A nanobody against an Hpt domain, mutant by mutant

How does a binder grip a surface that is part grease and part charge? The target here is an Hpt domain-containing protein from the Terrabacteria group, and its largely helical binding site sets valines, leucines and aromatic rings beside glutamate, lysine and arginine. A partner has to cover the oily patches without leaving the polar groups stranded. Every structure and binding verdict below comes from prediction, and none from measurement.

The target sequence: MIVLDELKVVDVSFALDLIGGNDQIYHKVVAVFLENQSHLIEEIEKKLEEDMDEVRILVHTCKGISKNLGSVQLYEVSRLFEDAIIKRNHDLISRYFKQFSSIFSQVLKELKIIQMQNN

The starting nanobody: QVQLVESGGALVQPGGSLRLSCAASGFTVSRYVARWYRQAPGKEREWVAGMIGGVGLTSYEDSVKGRFTISRDDARNTVYLQMNSLKPEDTAVYYCNVLASRDYWGQGTQVTVSS

Co-folded model of the target and the binder:
């Protein structure tokens, strides 16, 4: 059995406070995110060399969802990454993409745990 | 009730050091994102440093990198900003911020770097 308070980057109580306590809405947000965003790192990797404006949009969208998932960590790393892209600072883009990827992967892992415990 | 209280701001000479503290109550800082901002006279508030809780990642604005260090004492629920090699352009009101369900802000502490 997995205890939700052992999660590192997703806080379910935080997310529920944000959306007024509705478990059903929260789990719907989680399910939609897992369905639509699981390939985001791969998509960004393809576009980093060719379409930095598209990468910015993808990261901005992830930032916009992050608090509703309960991940202020994903929100903050998305903000840093987007800012690096806006500035066209290639060293920061490379550094924050690595950090973004690490946190994003952990968020996916934790959201899958949350989804399993909903059953 | 969430509360952030900054302390440690002072007048120092160029090249000096200060340590700012941000004592938090009403929530556990280590689970969230702690940030320092500053606002110089006539300028907009700018991000200075951040620490992403849960994963322990730190980040810094370019002009302070290598001089400033953000840290945290979990037992005291307190965030610090160690500021070394201070310059006149570091003169500002420094604000503690915690990104949680909403942004929480302290009242600010004045740092003045002058001869």
């Amino acid at each position: 059995m997995i205890v939700l308070d052992e999660l590192k980057v997703v806080d379910v109580s935080f997310a529920l406070d944000l959306i007024g306590g509705n478990d059903q809405i929260y789990h719907k947000v989680v399910a939609v995110f897992l369905e639509n965003q699981s390939h985001l790192i791969e998509e960004i990797e393809k576009k980093l060399e060719e379409d930095m404006d598209e990468v910015r949009i993808l990261v901005h969208t992830c930032k916009g969802i992050s608090k509703n998932l309960g991940s202020v960590q994903l929100y903050e790393v998305s903000r840093l990454f987007e800012d690096a892209i806006i500035k066209r600072n290639h060293d920061l883009i490379s550094r924050y993409f690595k950090q973004f990827s690490s946190i994003f992967s952990q968020v996916l892992k934790e959201l899958k745990i949350i989804q399993m415990q909903n059953n | 009730q969430v509360q952030l209280v900054e302390s440690g701001g002072a007048l120092v000479q160029p090249g000096g050091s200060l340590r700012l503290s941000c004592a938090a109550s009403g929530f556990t800082v280590s689970r969230y994102v702690a940030r320092w901002y500053r606002q110089a006279p006539g300028k907009e508030r700018e991000w200075v440093a951040g620490m992403i809780g849960g994963v322990g990642l730190t980040s810094y604005e370019d002009s302070v990198k290598g001089r400033f260090t953000i840290s945290r004492d979990d037992a005291r629920n307190t965030v610090y900003l160690q500021m070394n090699s201070l310059k006149p352009e570091d003169t500002a009101v420094y604000y503690c911020n915690v990104l949680a369900s909403r942004d929480y802000w302290g009242q600010g502490t004045q740092v003045t770097v002058s001869s």

Residues are numbered sequentially along each chain, not by an antibody scheme. The nanobody's three binding loops all take part: CDR1 lies near the target's Gln73 and Glu76, CDR2 reaches toward its Leu80 and Ile103, and CDR3 meets its Phe14, Val72 and Tyr75. All mutations are in the nanobody. Each mutant is made from, and compared with, the best design so far, which we call the reference.

1. What would you expect p.Leu99Tyr to do to the strength of binding, if anything? Probably weaken it severely. In the reference, Leu99 of CDR3 rests against the target's Val72 and Tyr75, a natural hydrophobic match. With tyrosine there, no convincing bound arrangement emerges. A long, rigid ring with a polar tip may simply not fit where the leucine does.

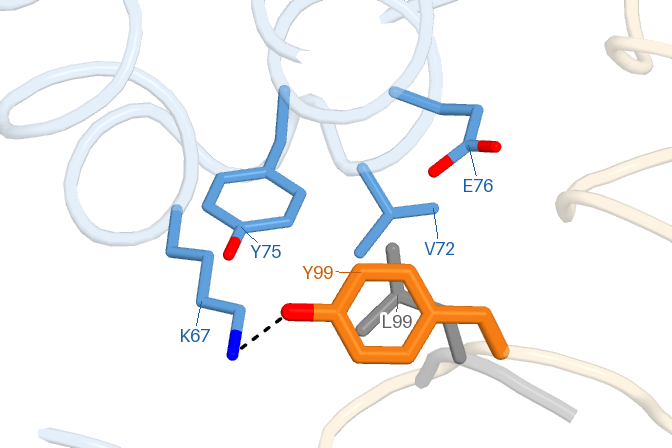
The site of p.Leu99Tyr, with the old side chain in gray, the new one in orange, and target residues Lys67, Val72, Tyr75 and Glu76 in blue. These views use one predicted model apiece and draw its polar contacts as dashes; some don't hold up in repeat predictions, and the text doesn't count them.

2. Does p.Ser59Thr favour or disfavour binding to the target? The prediction is that it favours binding. Ser59 in CDR2 touches the target's Leu80, while threonine reaches both Leu80 and Tyr96. The added methyl group plausibly covers a little more greasy surface while keeping the hydroxyl. Although the nanobody's Ile52 loses touch with target Val77, this mutant becomes the reference.

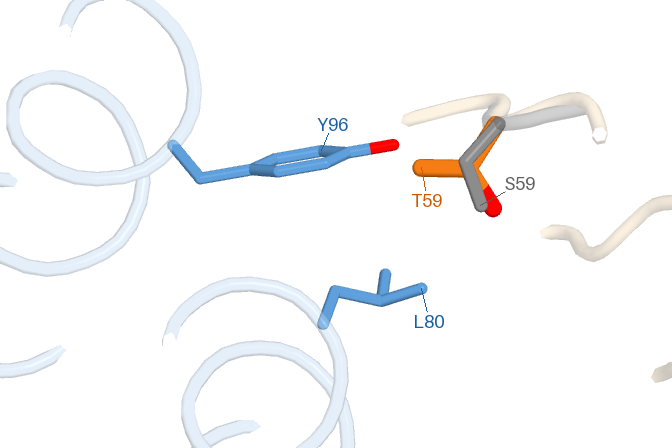
The p.Ser59Thr mutation beside target Leu80 and Tyr96.

3. Does p.Val33His cost us anything in binding? Yes, the predicted loss is large. Val33 in CDR1 nestles against the target's Val72 and Glu76, and the histidine mutant cannot be placed on the target with confidence. Histidine might seem a fair partner for a glutamate, but its ring is probably too bulky for this spot.

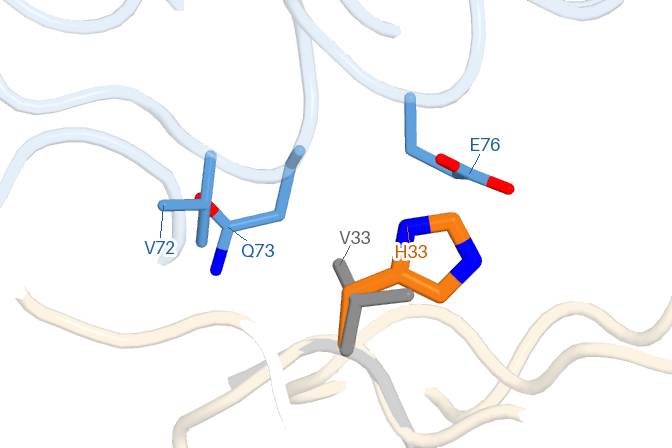
The p.Val33His mutant laid onto the reference pose, near target Val72, Gln73 and Glu76.

4. What should p.Ala34Val do to binding? Probably nothing, as the mutant comes out about level with the reference. Position 34 sits in CDR1 between two interface residues, yet neither alanine nor valine makes a lasting contact with the target. The extra bulk presumably points elsewhere, and the reference keeps its alanine.

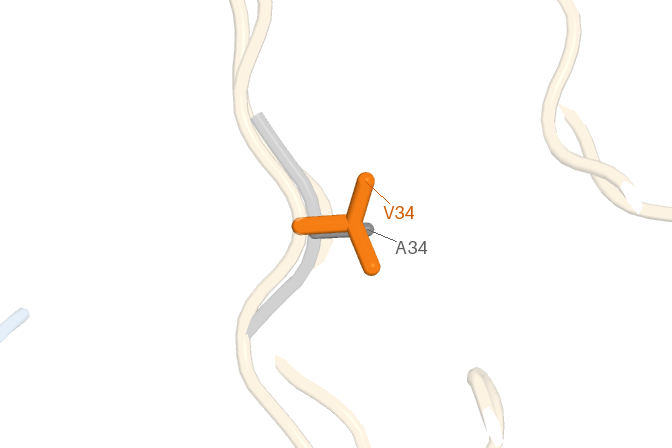
The p.Ala34Val mutation, with no target residue close enough to draw.

5. Is binding favoured or disfavoured by p.Gly54Asn + p.Ala100Arg? It is strongly disfavoured in the model. Gly54 in CDR2 only grazes the target's Lys8, and Ala100 in CDR3 lightly brushes its Phe14, Lys67 and Val72. With both enlarged, no reliable complex forms. Asparagine could strain a glycine turn, or arginine could crowd its neighbours, but the pair does not tell us which is responsible.

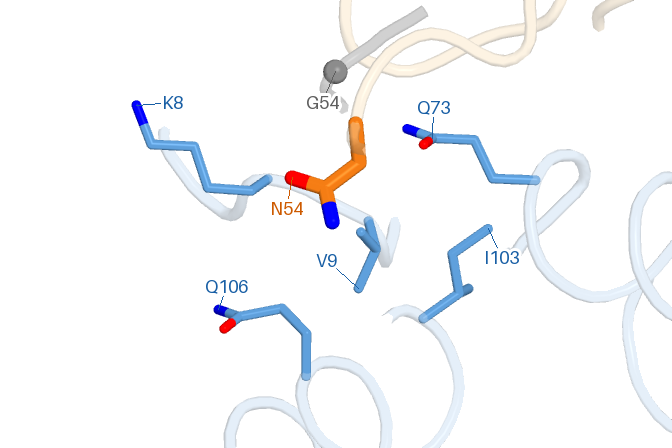
The p.Gly54Asn mutation among target Lys8, Val9, Gln73, Ile103 and Gln106.

6. Is there a price for p.Thr59Ser + p.Ser101Tyr? Yes, some predicted binding is lost. Back as serine, position 59 touches target Tyr96 but not Leu80, while Tyr101 in CDR3 meets the same target Phe14 that Ser101 did. The nanobody's Ile52 and Leu57 pick up target Val77 and Ile103, respectively, but its Leu99 slips off Lys67. Undoing the helpful threonine could account for the decline, so the tyrosine's own effect is uncertain.

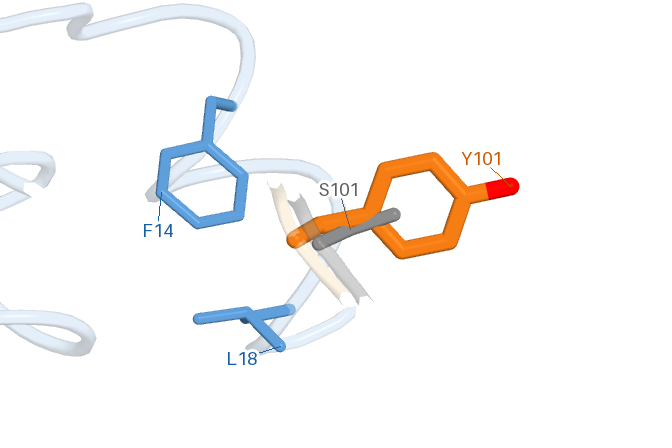
The p.Ser101Tyr mutation next to target Phe14 and Leu18.

7. How would you expect p.Thr59Ile to affect binding? It probably weakens it a great deal. Isoleucine keeps threonine's contacts with target Leu80 and Tyr96 and adds Gln99. The nanobody's Leu57 also reaches target Ile103 and its Asp62 forms a salt bridge with Arg95, though its Leu99 leaves Lys67. These mostly added contacts do not explain the result. Perhaps position 59 has room for a methyl group beyond serine but still needs to be small and polar.

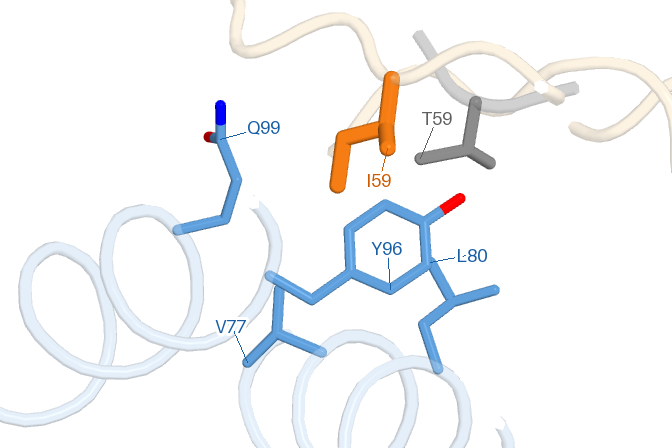
The p.Thr59Ile mutation with target Val77, Leu80, Tyr96 and Gln99.

8. Does p.Ala34Val + p.Ala100Lys work for or against binding? It is predicted to work for it, and both mutations enter the reference. Val34 again has no stable contact with the target. Where Ala100 only skimmed the surface, Lys100 hydrogen-bonds through its backbone to target Lys67, and neighbouring Ser101 now does the same. Since Val34 alone was neutral, the lysine is the likelier cause, perhaps by settling CDR3 against the target, though the two could cooperate.

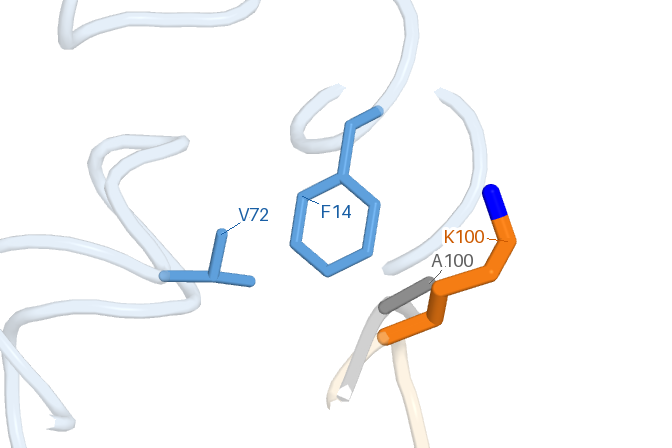
The p.Ala100Lys mutation near target Phe14 and Val72.

9. Do we give up any binding with p.Val33His + p.Ile52Val? Yes, a great deal, according to the prediction. In the reference, Val33 lies against target Val72 and Glu76, and Ile52 of CDR2 against Gln73 and Glu76. The double mutant finds no dependable way to sit on the target. His33 was already damaging by itself, and trimming its neighbour brings no rescue.

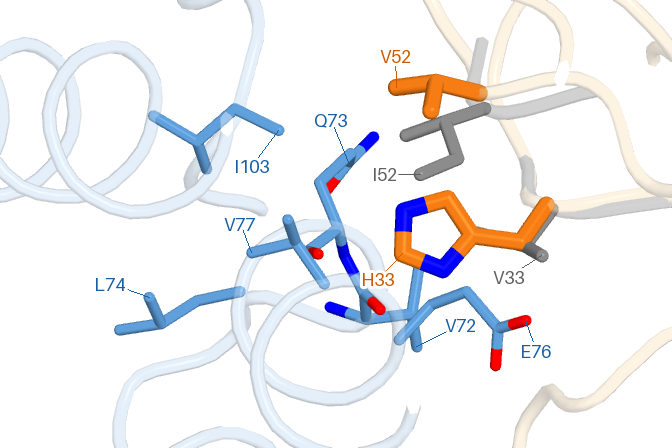
The p.Val33His + p.Ile52Val mutant laid onto the reference pose, by target Val72, Gln73, Glu76, Val77 and Ile103.

10. What do you expect from p.Ile52Val on its own? Probably much weaker binding. Valine is only one carbon shorter than isoleucine, yet the fit against target Gln73 and Glu76 gives way to a complex that cannot be modelled with confidence. Isoleucine's full length seems to be needed to fill the space against this helix.

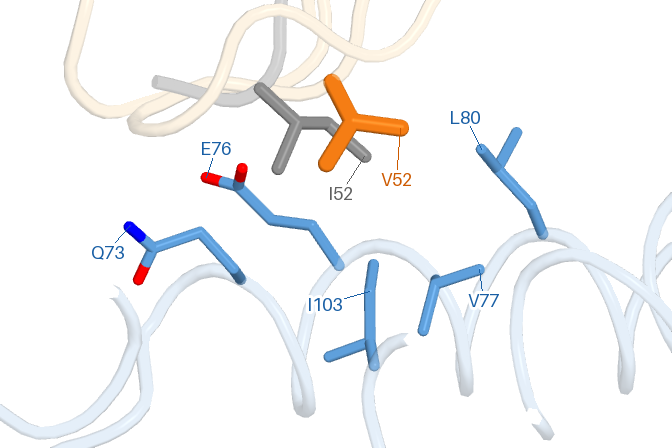
The p.Ile52Val mutation facing target Gln73, Glu76, Val77, Leu80 and Ile103.

11. Does p.Val33Ile + p.Ile52Thr favour or disfavour binding? It heavily disfavours predicted binding. One side chain grows beside target Val72 and Glu76, the other becomes shorter and more polar beside Gln73 and Glu76, and no trustworthy pose remains. Given the valine result, shortening position 52 could be enough to do this, so Ile33 cannot be judged separately.

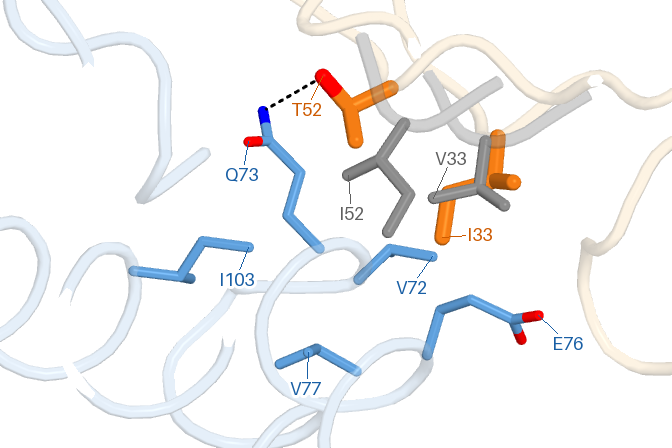
The p.Val33Ile + p.Ile52Thr mutations near target Val72, Gln73, Glu76, Val77 and Ile103.

12. Does p.Gly53Asp cost us any binding? Yes, the modelled cost is steep. Gly53 in CDR2 uses its backbone to hydrogen-bond with target Gln73, and the aspartate mutant has no well-defined placement. The target's nearby Lys8 might look like an invitation to an acid, but this loop may depend on glycine's small size or backbone freedom.

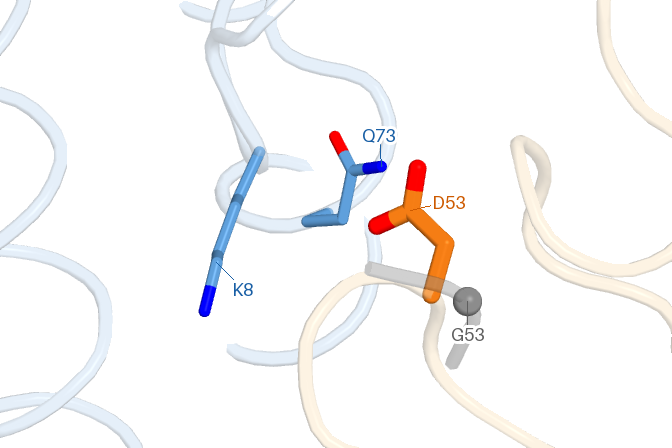
The p.Gly53Asp mutant laid onto the reference pose, beside target Lys8 and Gln73.

13. What would p.Arg35Lys do to the strength of binding, if anything? Probably weaken it. Like arginine, lysine at this CDR1 position leans on target Glu76, forms a salt bridge with it and sits near the like-charged Arg79. Elsewhere, the nanobody's Arg31 gains a hydrogen bond to the backbone of target Asp5, while its Ser101 loses the one to Lys67. The local contacts do not separate the two, but arginine's broad, flat tip may hold the glutamate in a better geometry.

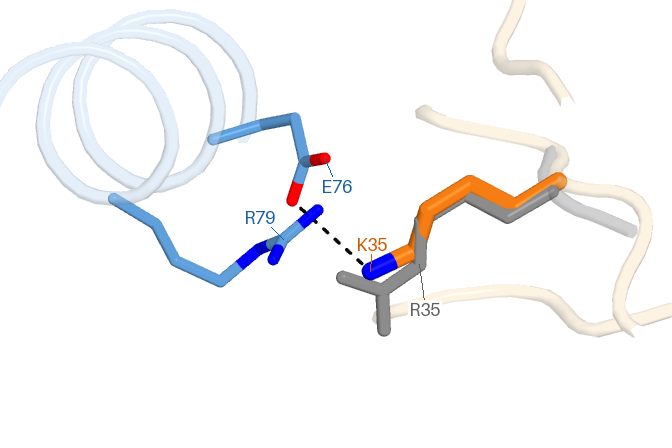
The p.Arg35Lys mutation with target Glu76 and Arg79.

14. Is binding favoured or disfavoured by p.Tyr32Gly? The model favours it, and Gly32 joins the reference. Tyr32 in CDR1 had a hydrogen bond to target Asp11, whereas glycine makes no consistent contact. In exchange, the nanobody's Val33 now reaches target Gln73, and its framework Asp62 hydrogen-bonds to Asn89. Removing the ring may let the whole nanobody seat better, which would outweigh the lost bond.

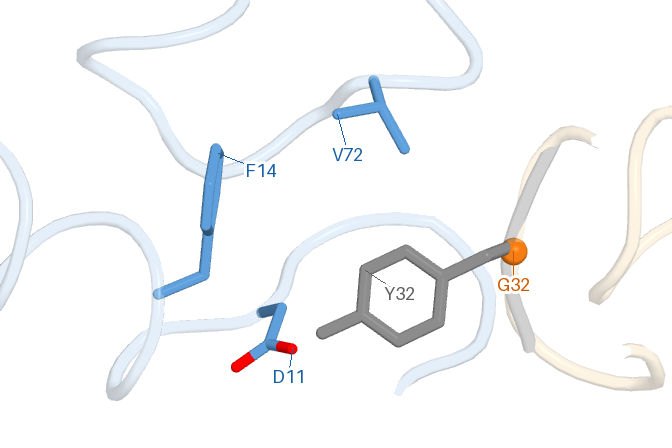
The p.Tyr32Gly mutation near target Asp11, Phe14 and Val72.

15. Does p.Arg31Asp come at any cost to binding? Yes, binding is predicted to fall sharply. Arg31 in CDR1 hydrogen-bonds to the backbone of target Leu7 and, through its own backbone, to Gln73. Aspartate keeps only the second bond. The nanobody's Asp62 also lets go of target Asn89, although its Ser101 gains contact with Phe14. A short acid cannot replace a long hydrogen-bond donor, and it may be unwelcome near the target's Asp5.

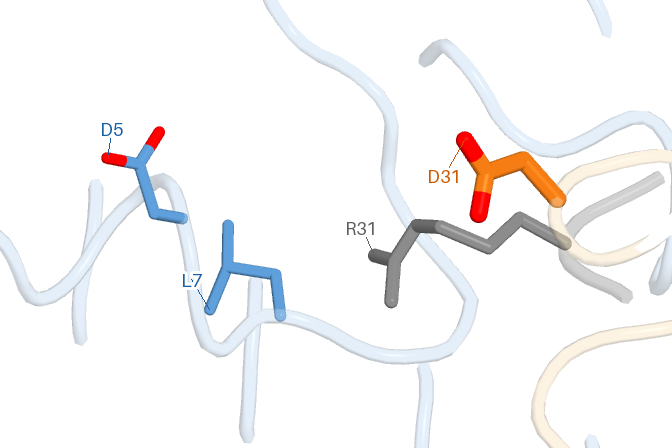
The p.Arg31Asp mutation beside target Asp5 and Leu7.

16. What would you expect of p.Gly32Tyr + p.Lys100Gly? Probably weaker binding. Tyr32 recovers its hydrogen bond to target Asp11, and Gly100 keeps the backbone bond to target Lys67, so that bond does not require a lysine. The nanobody's Ser101, however, loses its own bond to Lys67. A floppier CDR3 might contribute, but restoring the tyrosine already reverses a gain, so the glycine's share is unclear.

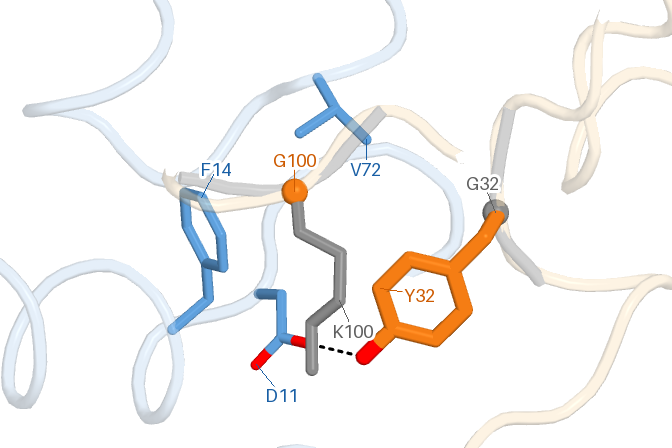
The p.Gly32Tyr + p.Lys100Gly mutations with target Asp11, Phe14 and Val72.

17. Does p.Ser101Trp help or hinder binding? It is computed to hinder it badly. Tryptophan lies against the target's Phe14 and Leu18, an appealing hydrophobic match, but gives up serine's backbone bond to Lys67. The nanobody's Val33 and Asp62 also part from target Gln73 and Asn89, while its Thr59 picks up Tyr96. Accommodating the large ring appears to disturb the fit well beyond CDR3.

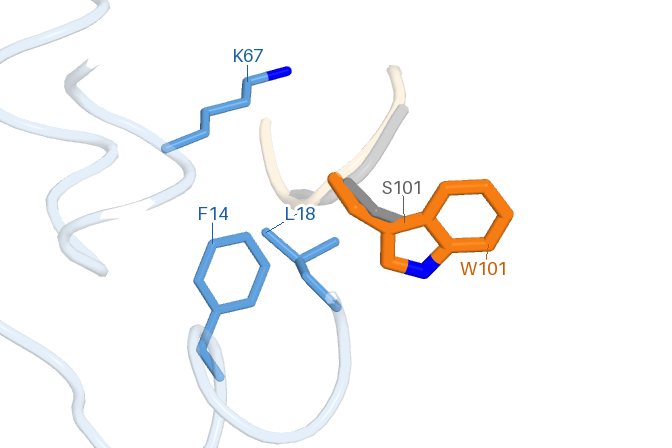
The p.Ser101Trp mutation among target Phe14, Leu18 and Lys67.

18. Does p.Gly53Leu cost us anything? Yes, the expected loss of binding is large, even though the backbone bond to target Gln73 survives. The nanobody's Arg31, Thr59 and Ser101 gain contacts with target Lys8, Tyr96 and Phe14, respectively. Meanwhile its Arg35 no longer lies snugly against Glu76, and Ser101 loses its bond to Lys67. With both an acidic and a greasy replacement faring poorly, glycine's lack of a side chain is probably what matters.

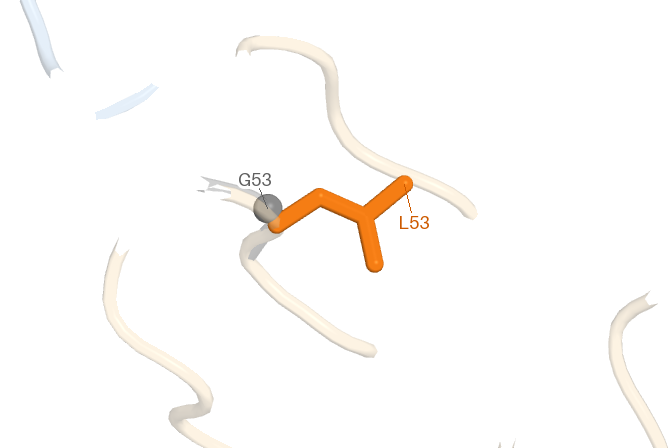
The p.Gly53Leu mutation, with no target residue near enough to be shown.

The best design overall is mutant 14, which carries p.Tyr32Gly + p.Ala34Val + p.Ser59Thr + p.Ala100Lys. It is predicted to bind far better than the starting nanobody, and its interface is modelled with confidence.

The final sequence: QVQLVESGGALVQPGGSLRLSCAASGFTVSRGVVRWYRQAPGKEREWVAGMIGGVGLTTYEDSVKGRFTISRDDARNTVYLQMNSLKPEDTAVYYCNVLKSRDYWGQGTQVTVSS

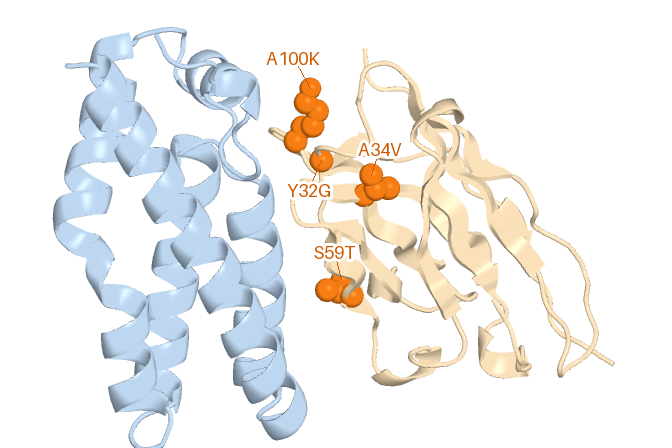
The whole final complex, with the target in pale blue, the nanobody in pale orange, and side chains that differ from the start as orange spheres.

What does this target want from a binder? Above all, the predictions favour a close fit to its helical stretch from Val72 to Glu76. On the nanobody, that means compact Val33, full-length Ile52 and aliphatic Leu99, with Gly53 offering its backbone to target Gln73. They favour arginine at 35 to pair with target Glu76, and at 31 to reach the backbone of Leu7.

Around that centre, the predictions prefer glycine over tyrosine at 32, a small, polar threonine at 59 beside target Leu80, and Lys100 (tested with Val34) and Ser101 presenting their backbones to target Lys67. The nanobody's Trp47, Val55 and Leu57 cover target Leu80, Ile103 and Gln99, and its Asp62 bonds to Asn89, but none of these four was varied.

The predictions argue against rings at 33, 99 and 101, a shorter side chain at 52, replacing glycine at 53, isoleucine at 59, an acid at 31 and even lysine at 35. On this surface, they reward keeping the central fit and the backbone hydrogen bonds more than adding hydrophobic bulk.